# Tuning a helical minibinder against bacterial acylphosphatase

Target, bacterial acylphosphatase: MNTVHQHIIVIGLVQGVGFRYFAVMQARRLGIAGWVRNRRDGSVEVDAQGDDEAVDAFVSALRQGPRWAEVQQVKVTDLAVDDGILYGFSVRAD

Starting design, a 78-residue minibinder: PTAFERRLDAAIAGMTEEQAELYIFEEFSAAVMAELLRRKDAAGLTYQEVDEVFDRIIDEQSPALVQRVLARYRAARQ

In silico complex, binder last:
């Protein structure tokens, strides 16, 4: 088991389409810890930690997005594993 | 359950639980957007505000709806 921690920016027609709840659904299914939020620039920002295969599947789900999203780009940056991120995935207020 | 929820119950009966959960989310999302667009002008909303209200409604209301419908779905399989 390899734990990875990734910062993810989703770009496109991705706000106003239920993207945050979609991310919660996928993260819960895949065992991903972290959070999702809308950014003022119109992108969706995601913080994801979990098993490397589960995080890969989660990112693949974000590239597809919910039915009404048009995902144009997904930017992924690896972060150091954070022992404070143990479980749970939620919508983050900003 | 509401008439909308009864239609969801019927539609998901032959699906897997994963398929059912996505279907419930997608149908609820479509219904919320359709209602917001019907009421946009009377409520004084711009299209940008519709998007913000839509996302807020989905975040706040989807968990309870999904759990309520899936609870009946699971019970029907016992």
């Amino acid at each position: 088991m390899n734990t990875v921690h990734q910062h993810i920016i989703v770009i496109g027609l991705v706000q106003g389409v239920g993207f945050r709840y979609f991310a919660v659904m996928q993260a819960r299914r895949l065992g991903i810890a972290g959070w999702v939020r809308n950014r003022r620039d119109g992108s969706v920002e995601v913080d994801a930690q979990g098993d490397d295969e589960a995080v890969d599947a989660f990112v693949s789900a974000l590239r597809q997005g919910p039915r009404w999203a048009e995902v144009q780009q997904v930017k992924v940056t690896d972060l150091a594993v954070d022992d404070g991120i143990l479980y749970g995935f939620s919508v983050r207020a900003d | 359950p509401t008439a909308f929820e009864r239609r969801l119950d019927a539609a998901i009966a032959g699906m897997t639980e994963e398929q059912a959960e996505l279907y419930i989310f997608e149908e609820f999302s479509a219904a919320v957007m359709a209602e917001l667009l019907r009421r946009k002008d009377a409520a004084g909303l711009t299209y940008q505000e519709v998007d913000e209200v839509f996302d807020r409604i989905i975040d706040e209301q989807s968990p309870a709806l999904v759990q309520r419908v899936l609870a009946r779905y699971r019970a029907a399989r016992q």

The site on the target included a loop from Gln15 to Gly18, a helix carrying Arg20, Tyr21, Phe22, Met25 and Arg29, and another loop formed by Pro66, Arg67 and Trp68. Nearby strands contributed Asn38 and Val91.

The starting binder met this surface with its second and third helices. On helix 2, Phe25 lay against target Gly18, Tyr21, Phe22, Met25 and Pro66, while Glu18 formed a salt bridge with target Arg29. On helix 3, Asp55 hydrogen-bonded to the target backbone from Gly16 to Gly18, and Asp59 paired with target Arg20.

Every structure and every effect on binding described here was computed rather than measured.

## Round 1: Aspartate in place of Arg56

With aspartate in place of Arg56 on the binder's helix 3, computed binding went up sharply. The arginine had only grazed target Arg20, whereas the aspartate formed a salt bridge with it. Binder Asp55 also gained a hydrogen bond to target Asn38.

Removing a long, positively charged side chain from beside a target arginine may have mattered more than the new bridge itself. This variant became the best design so far.

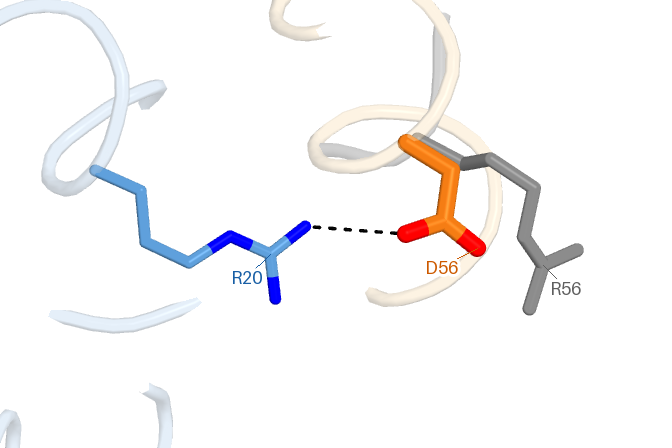
Aspartate (orange) in place of binder Arg56 (gray), with target Arg20 in blue. Throughout, dashed lines are the polar contacts of just the one model drawn; the discussion ignores those that don't recur across predictions.

## Round 2: Mutations at Glu18, Glu26 and Asp51

The binder received aspartate in place of Glu18, glutamine in place of Glu26 and serine in place of Asp51, and predicted affinity stayed about level. On helix 2, the shorter Asp18 still touched target Arg29 but lost the salt bridge, and Gln26 rested on target Arg67 as the glutamate had. On helix 3, Ser51 hydrogen-bonded to the backbone of target Gly16, where the aspartate had simply packed.

A loss and a gain may have cancelled, or each may have been small. None of these mutations was kept.

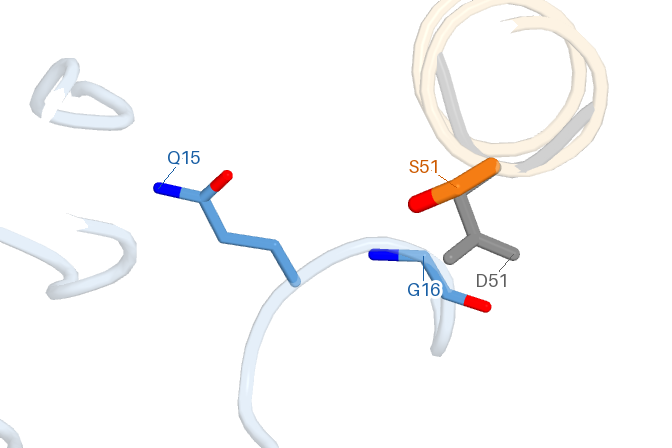
Serine in place of binder Asp51, beside target Gln15 and Gly16.

## Round 3: Tyrosine in place of Asp56

Tyrosine in place of the binder's Asp56 was predicted to impair binding. The salt bridge with target Arg20 gave way to a glancing contact, binder Asp55 lost its hydrogen bond to target Asn38, and binder Leu22 came away from target Phe22. These wider losses suggest that the bulky ring disturbed how the binder sat. Asp56 stayed.

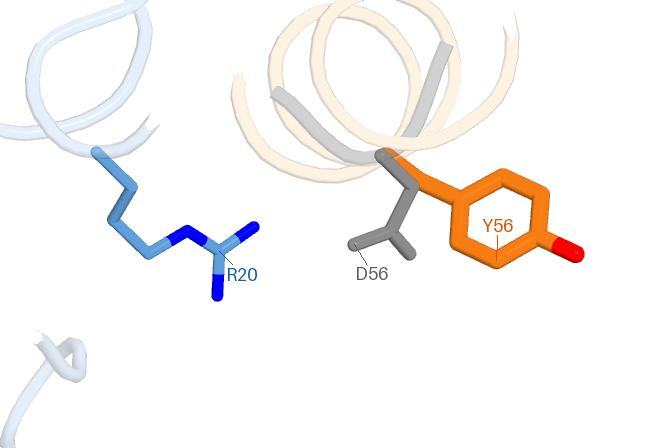
Tyrosine in place of binder Asp56, shown with target Arg20.

## Round 4: Lysine in place of Ser29

Lysine in place of Ser29, on the binder's helix 2, was predicted to boost binding. In the best design so far, the serine had hardly reached target Trp68. The lysine lay against that ring and hydrogen-bonded to the backbone of target Val17 and Arg67. Binder Met33 and Phe54 also settled onto Trp68, and binder Glu26 gained a hydrogen bond to the backbone of Arg67.

Lysine probably suited this spot because its long hydrocarbon stem can cover an aromatic ring while its amino group reaches backbone carbonyls. Lys29 was carried forward alongside Asp56.

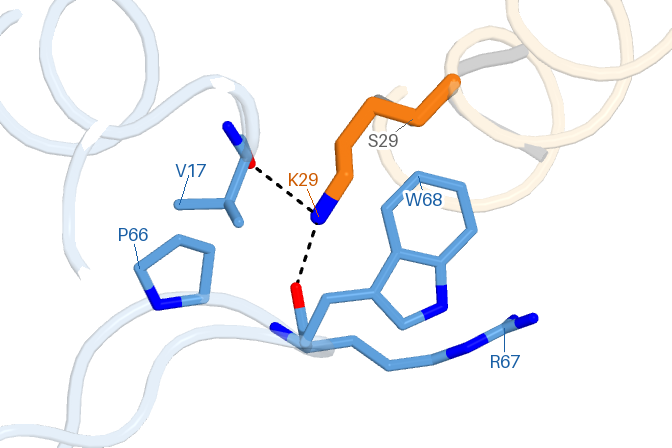
Lysine in place of binder Ser29, among target Val17, Pro66, Arg67 and Trp68.

## Round 5: Mutations at Thr46, Tyr47 and Pro63

This round combined serine in place of Thr46, proline in place of Tyr47 and glutamate in place of Pro63, and the binder's predicted affinity was far lower. Beforehand, Thr46 in a loop and Tyr47 in helix 3 had made no lasting contact with the target, while Pro63 had leaned on target Tyr21.

The variant could not be placed reliably, so its contacts were unknown. A new proline may have altered the backbone of helix 3, or a charge may have been unwelcome against Tyr21, but no single mutation could be blamed. All were dropped.

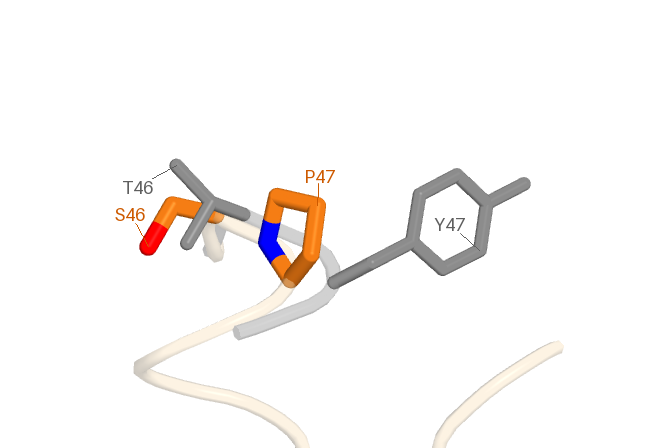
Proline in place of binder Tyr47 and serine in place of binder Thr46, overlaid on the earlier design's pose.

## Round 6: Tyrosine in place of Phe54

When the binder carried tyrosine in place of Phe54, on helix 3, computed binding went down steeply. The phenylalanine had nestled against target Gly16, Val17 and Trp68, and the variant gave no trustworthy model of the complex.

Tyrosine adds only a hydroxyl, so a plausible reading is that the tip of the ring had no spare room, or no partner for a buried polar group. Phe54 was retained.

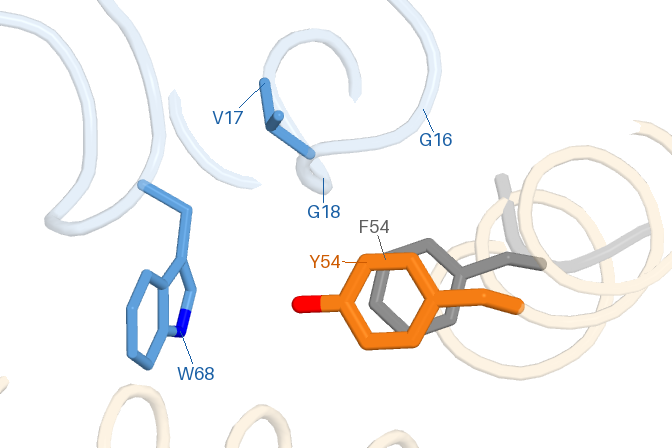
Tyrosine in place of binder Phe54, with target Gly16, Val17, Gly18 and Trp68.

## Round 7: Leucine in place of Ala43

Leucine in place of Ala43, on the binder's helix 2, left computed binding essentially unchanged. Neither side chain made steady contact with the target, so the extra hydrophobic surface presumably had nothing there to cover. The best design so far stayed as it was.

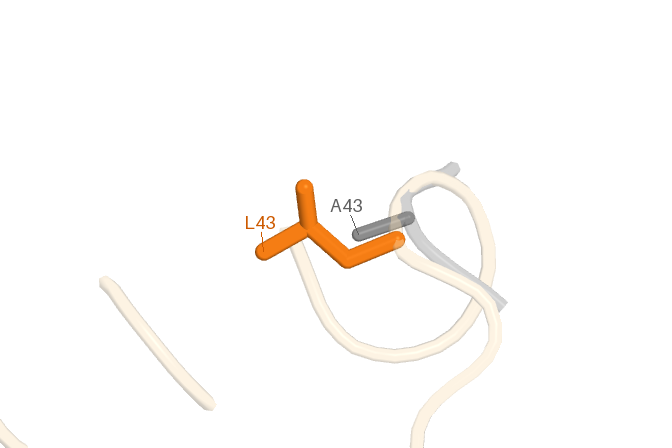
Leucine in place of binder Ala43, with no target residue near enough to show.

## Round 8: Mutations at Ala43, Asp51 and Val66

Together, leucine in place of Ala43, glycine in place of Asp51 and isoleucine in place of Val66 were predicted to improve binding. Binder Leu43 again had no steady target contact. On helix 3, Gly51 only brushed target Gly16, where the aspartate had packed, and Ile66 lightly touched target Tyr21 and Met25, where the valine had grazed Tyr21 alone. Packing was lost between binder Phe25 and target Pro66, and between binder Ile58 and target Tyr21.

These contacts did not explain the gain. Since Leu43 had been neutral alone, the helix 3 mutations were the likelier contributors, though their effects could not be separated. All three entered the best design so far.

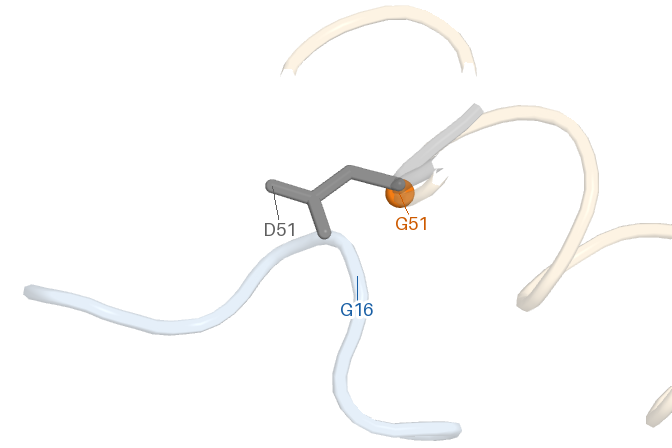
Glycine in place of binder Asp51, next to target Gly16.

## Round 9: Mutations at Met33, Asp55 and Asp56

Giving the binder leucine in place of Met33, tyrosine in place of Asp55 and tryptophan in place of Asp56 was predicted to diminish binding severely. Met33 had rested on target Trp68, and Asp56 had paired with target Arg20. Asp55 had hydrogen-bonded to target Asn38 and to the backbone of Gly16, Val17 and Gly18. No dependable arrangement emerged for the variant.

A run of backbone NH groups is a natural cradle for a carboxylate, which made the loss of Asp55 a strong suspect, although the other mutations may have shared the blame. The set was discarded.

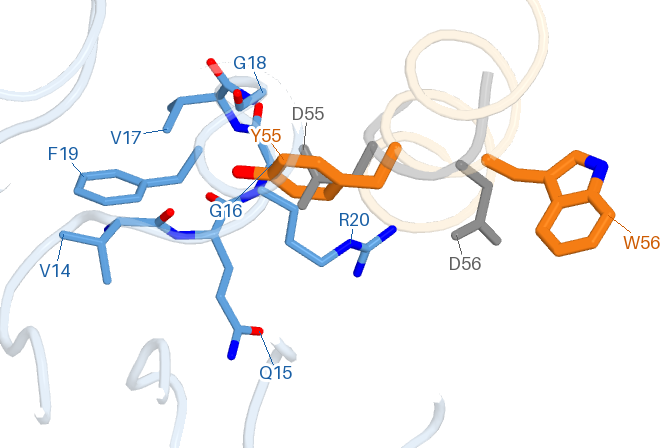
Tyrosine in place of binder Asp55 and tryptophan in place of binder Asp56, overlaid on the earlier design's pose beside target Val14 through Arg20.

## Round 10: Proline in place of Asp56

With proline in place of the binder's Asp56, predicted affinity was about the same. The salt bridge with target Arg20 shrank to a faint touch, and proline often strains a helix, yet neither carried an evident cost. This suggested that the bridge was dispensable, and that round 1 had owed much to removing arginine. The proline was not adopted.

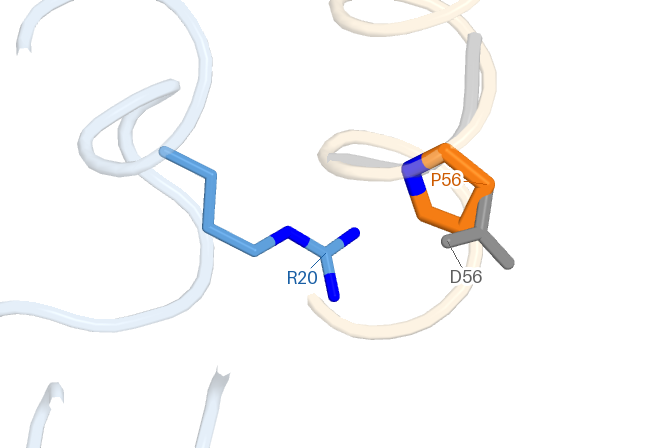
Proline in place of binder Asp56, near target Arg20.

## Round 11: Histidine in place of Phe54

Histidine in place of the binder's Phe54 made little difference to computed binding. Where phenylalanine had packed against target Gly16, Val17 and Trp68, the smaller ring merely skimmed those residues and Gly18. Binder Asp55 lost its hydrogen bond to target Asn38, but binder Phe25 and Ile58 regained their packing on target Pro66 and Tyr21, respectively.

Because polar histidine was tolerated, tyrosine's trouble was more likely length than polarity alone. The best design so far kept Phe54.

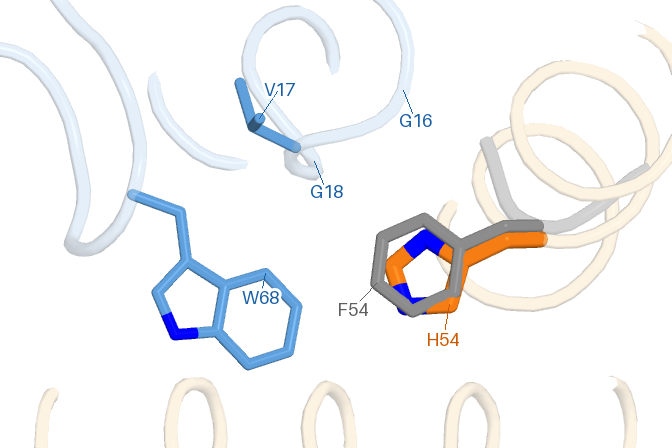
Histidine in place of binder Phe54, with target Gly16, Val17, Gly18 and Trp68.

## Round 12: Phenylalanine in place of Met33

Phenylalanine in place of Met33, on the binder's helix 2, was predicted neither to improve nor to impair binding. Both side chains lay against target Trp68, so an aromatic ring apparently offered no more than flexible, hydrophobic methionine already did. Met33 remained.

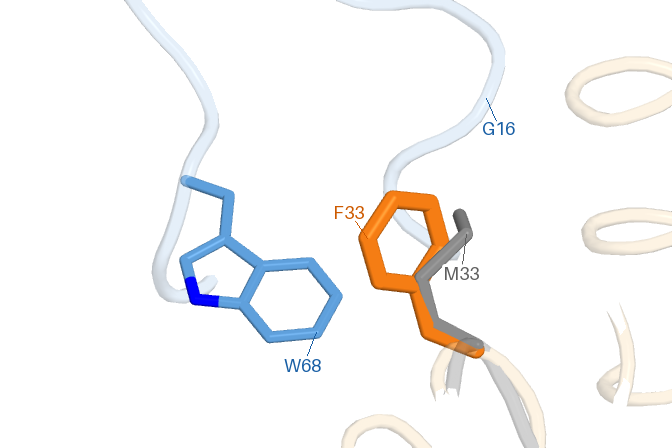
Phenylalanine in place of binder Met33, with target Gly16 and Trp68.

## Round 13: Glutamate in place of Asp56

With glutamate in place of the binder's Asp56, computed binding held steady. The longer acid kept the negative charge but scarcely met target Arg20, forming no salt bridge, while the backbone of binder Glu26 gained a hydrogen bond to target Arg67. As with proline, direct pairing at position 56 seemed optional. The mutation was not carried forward.

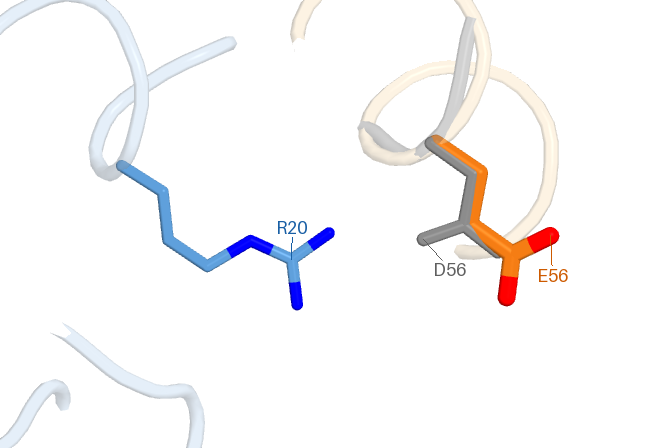
Glutamate in place of binder Asp56, alongside target Arg20.

## Round 14: Valine in place of Ile58

Valine in place of Ile58, on the binder's helix 3, left predicted affinity roughly where it was. Both residues made only marginal contact with target Gly18 and Tyr21, so trimming one carbon probably removed little useful surface. Ile58 was kept.

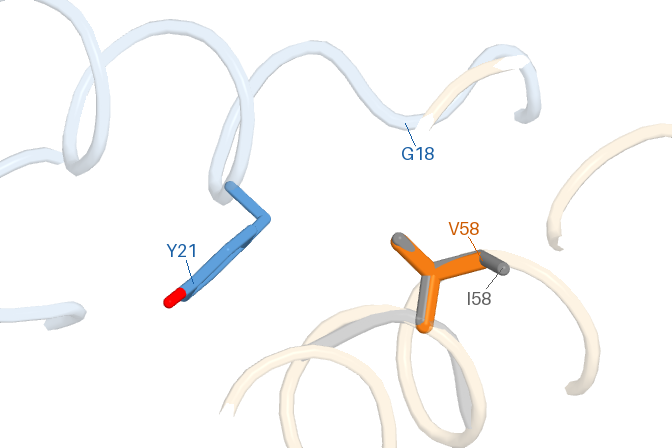
Valine in place of binder Ile58, with target Gly18 and Tyr21.

## Round 15: Asparagine in place of Asp59

With asparagine in place of Asp59, also on the binder's helix 3, predicted affinity was lower. The aspartate had packed against target Arg20 and formed a salt bridge with it, whereas the asparagine only brushed target Arg20, Tyr21 and Val91. Binder Asp55 picked up a salt bridge to Arg20 but lost its hydrogen bond to target Asn38.

Asparagine is close to aspartate in shape but neutral, so charge appeared to matter more here than at position 56. Asp59 stayed.

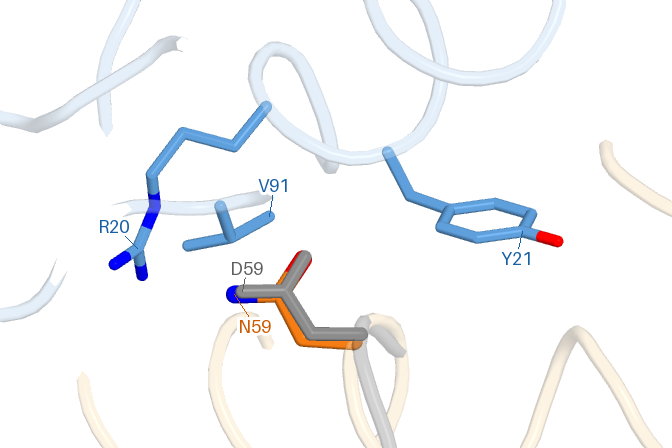
Asparagine in place of binder Asp59, with target Arg20, Tyr21 and Val91.

## Round 16: Valine in place of Phe25

Valine in place of Phe25, on the binder's helix 2, was predicted to diminish binding. The ring had spanned target Gly18, Tyr21, Phe22 and Met25, but valine reached only Tyr21 and Met25. Binder Ile58 and Ile66 closed in on Tyr21, while binder Glu26 lost its hydrogen bond to the backbone of target Arg67.

The small, branched side chain probably left this broad hydrophobic patch underfilled. Phe25 was retained.

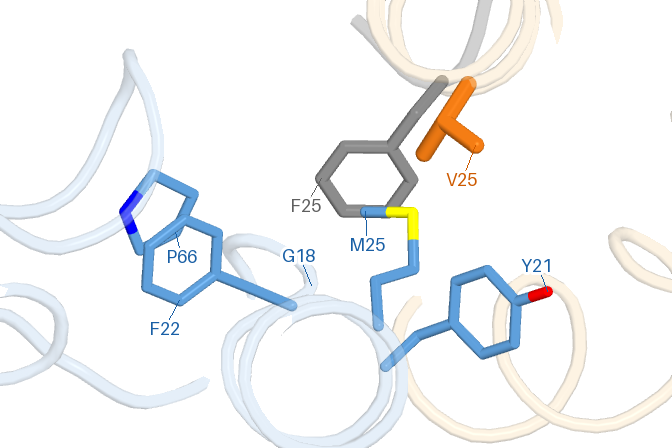
Valine in place of binder Phe25, with target Gly18, Tyr21, Phe22, Met25 and Pro66.

## The final design and what the predictions favor

The best design overall came from round 8, and its predicted affinity was far higher than that of the start. It carried lysine in place of Ser29, leucine in place of Ala43, glycine in place of Asp51, aspartate in place of Arg56 and isoleucine in place of Val66. Its interface was modelled with confidence.

Final sequence: PTAFERRLDAAIAGMTEEQAELYIFEEFKAAVMAELLRRKDALGLTYQEVGEVFDDIIDEQSPALIQRVLARYRAARQ

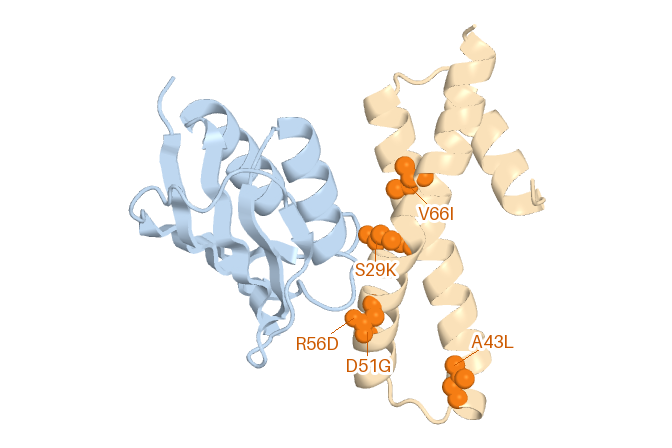
The whole final complex, with the target in pale blue, the binder in pale orange and the side chains that differ from the start as orange spheres.

On the binder's helix 2, the predictions favor a large hydrophobic residue such as phenylalanine at position 25, covering target Tyr21, Phe22 and Met25. They favor lysine at 29, lying along target Trp68 and reaching the nearby backbone, with either methionine or phenylalanine at 33 against the same ring.

On helix 3, they favor a ring no longer than phenylalanine at 54 and a negative charge at 59 to meet target Arg20. Aspartate at 55 looks worth preserving for its hydrogen bonds to the target's Gly16 to Gly18 loop, although it was never mutated alone. Position 56 accepts aspartate, glutamate or proline. Gly51 and Ile66 are supported only as a set with Leu43.

The predictions argue against arginine or tyrosine at binder position 56, tyrosine at 54, valine at 25 and asparagine at 59. They also disfavor large aromatics at both 55 and 56, and proline at 47 with glutamate at 63, though those warnings rest on combined mutations.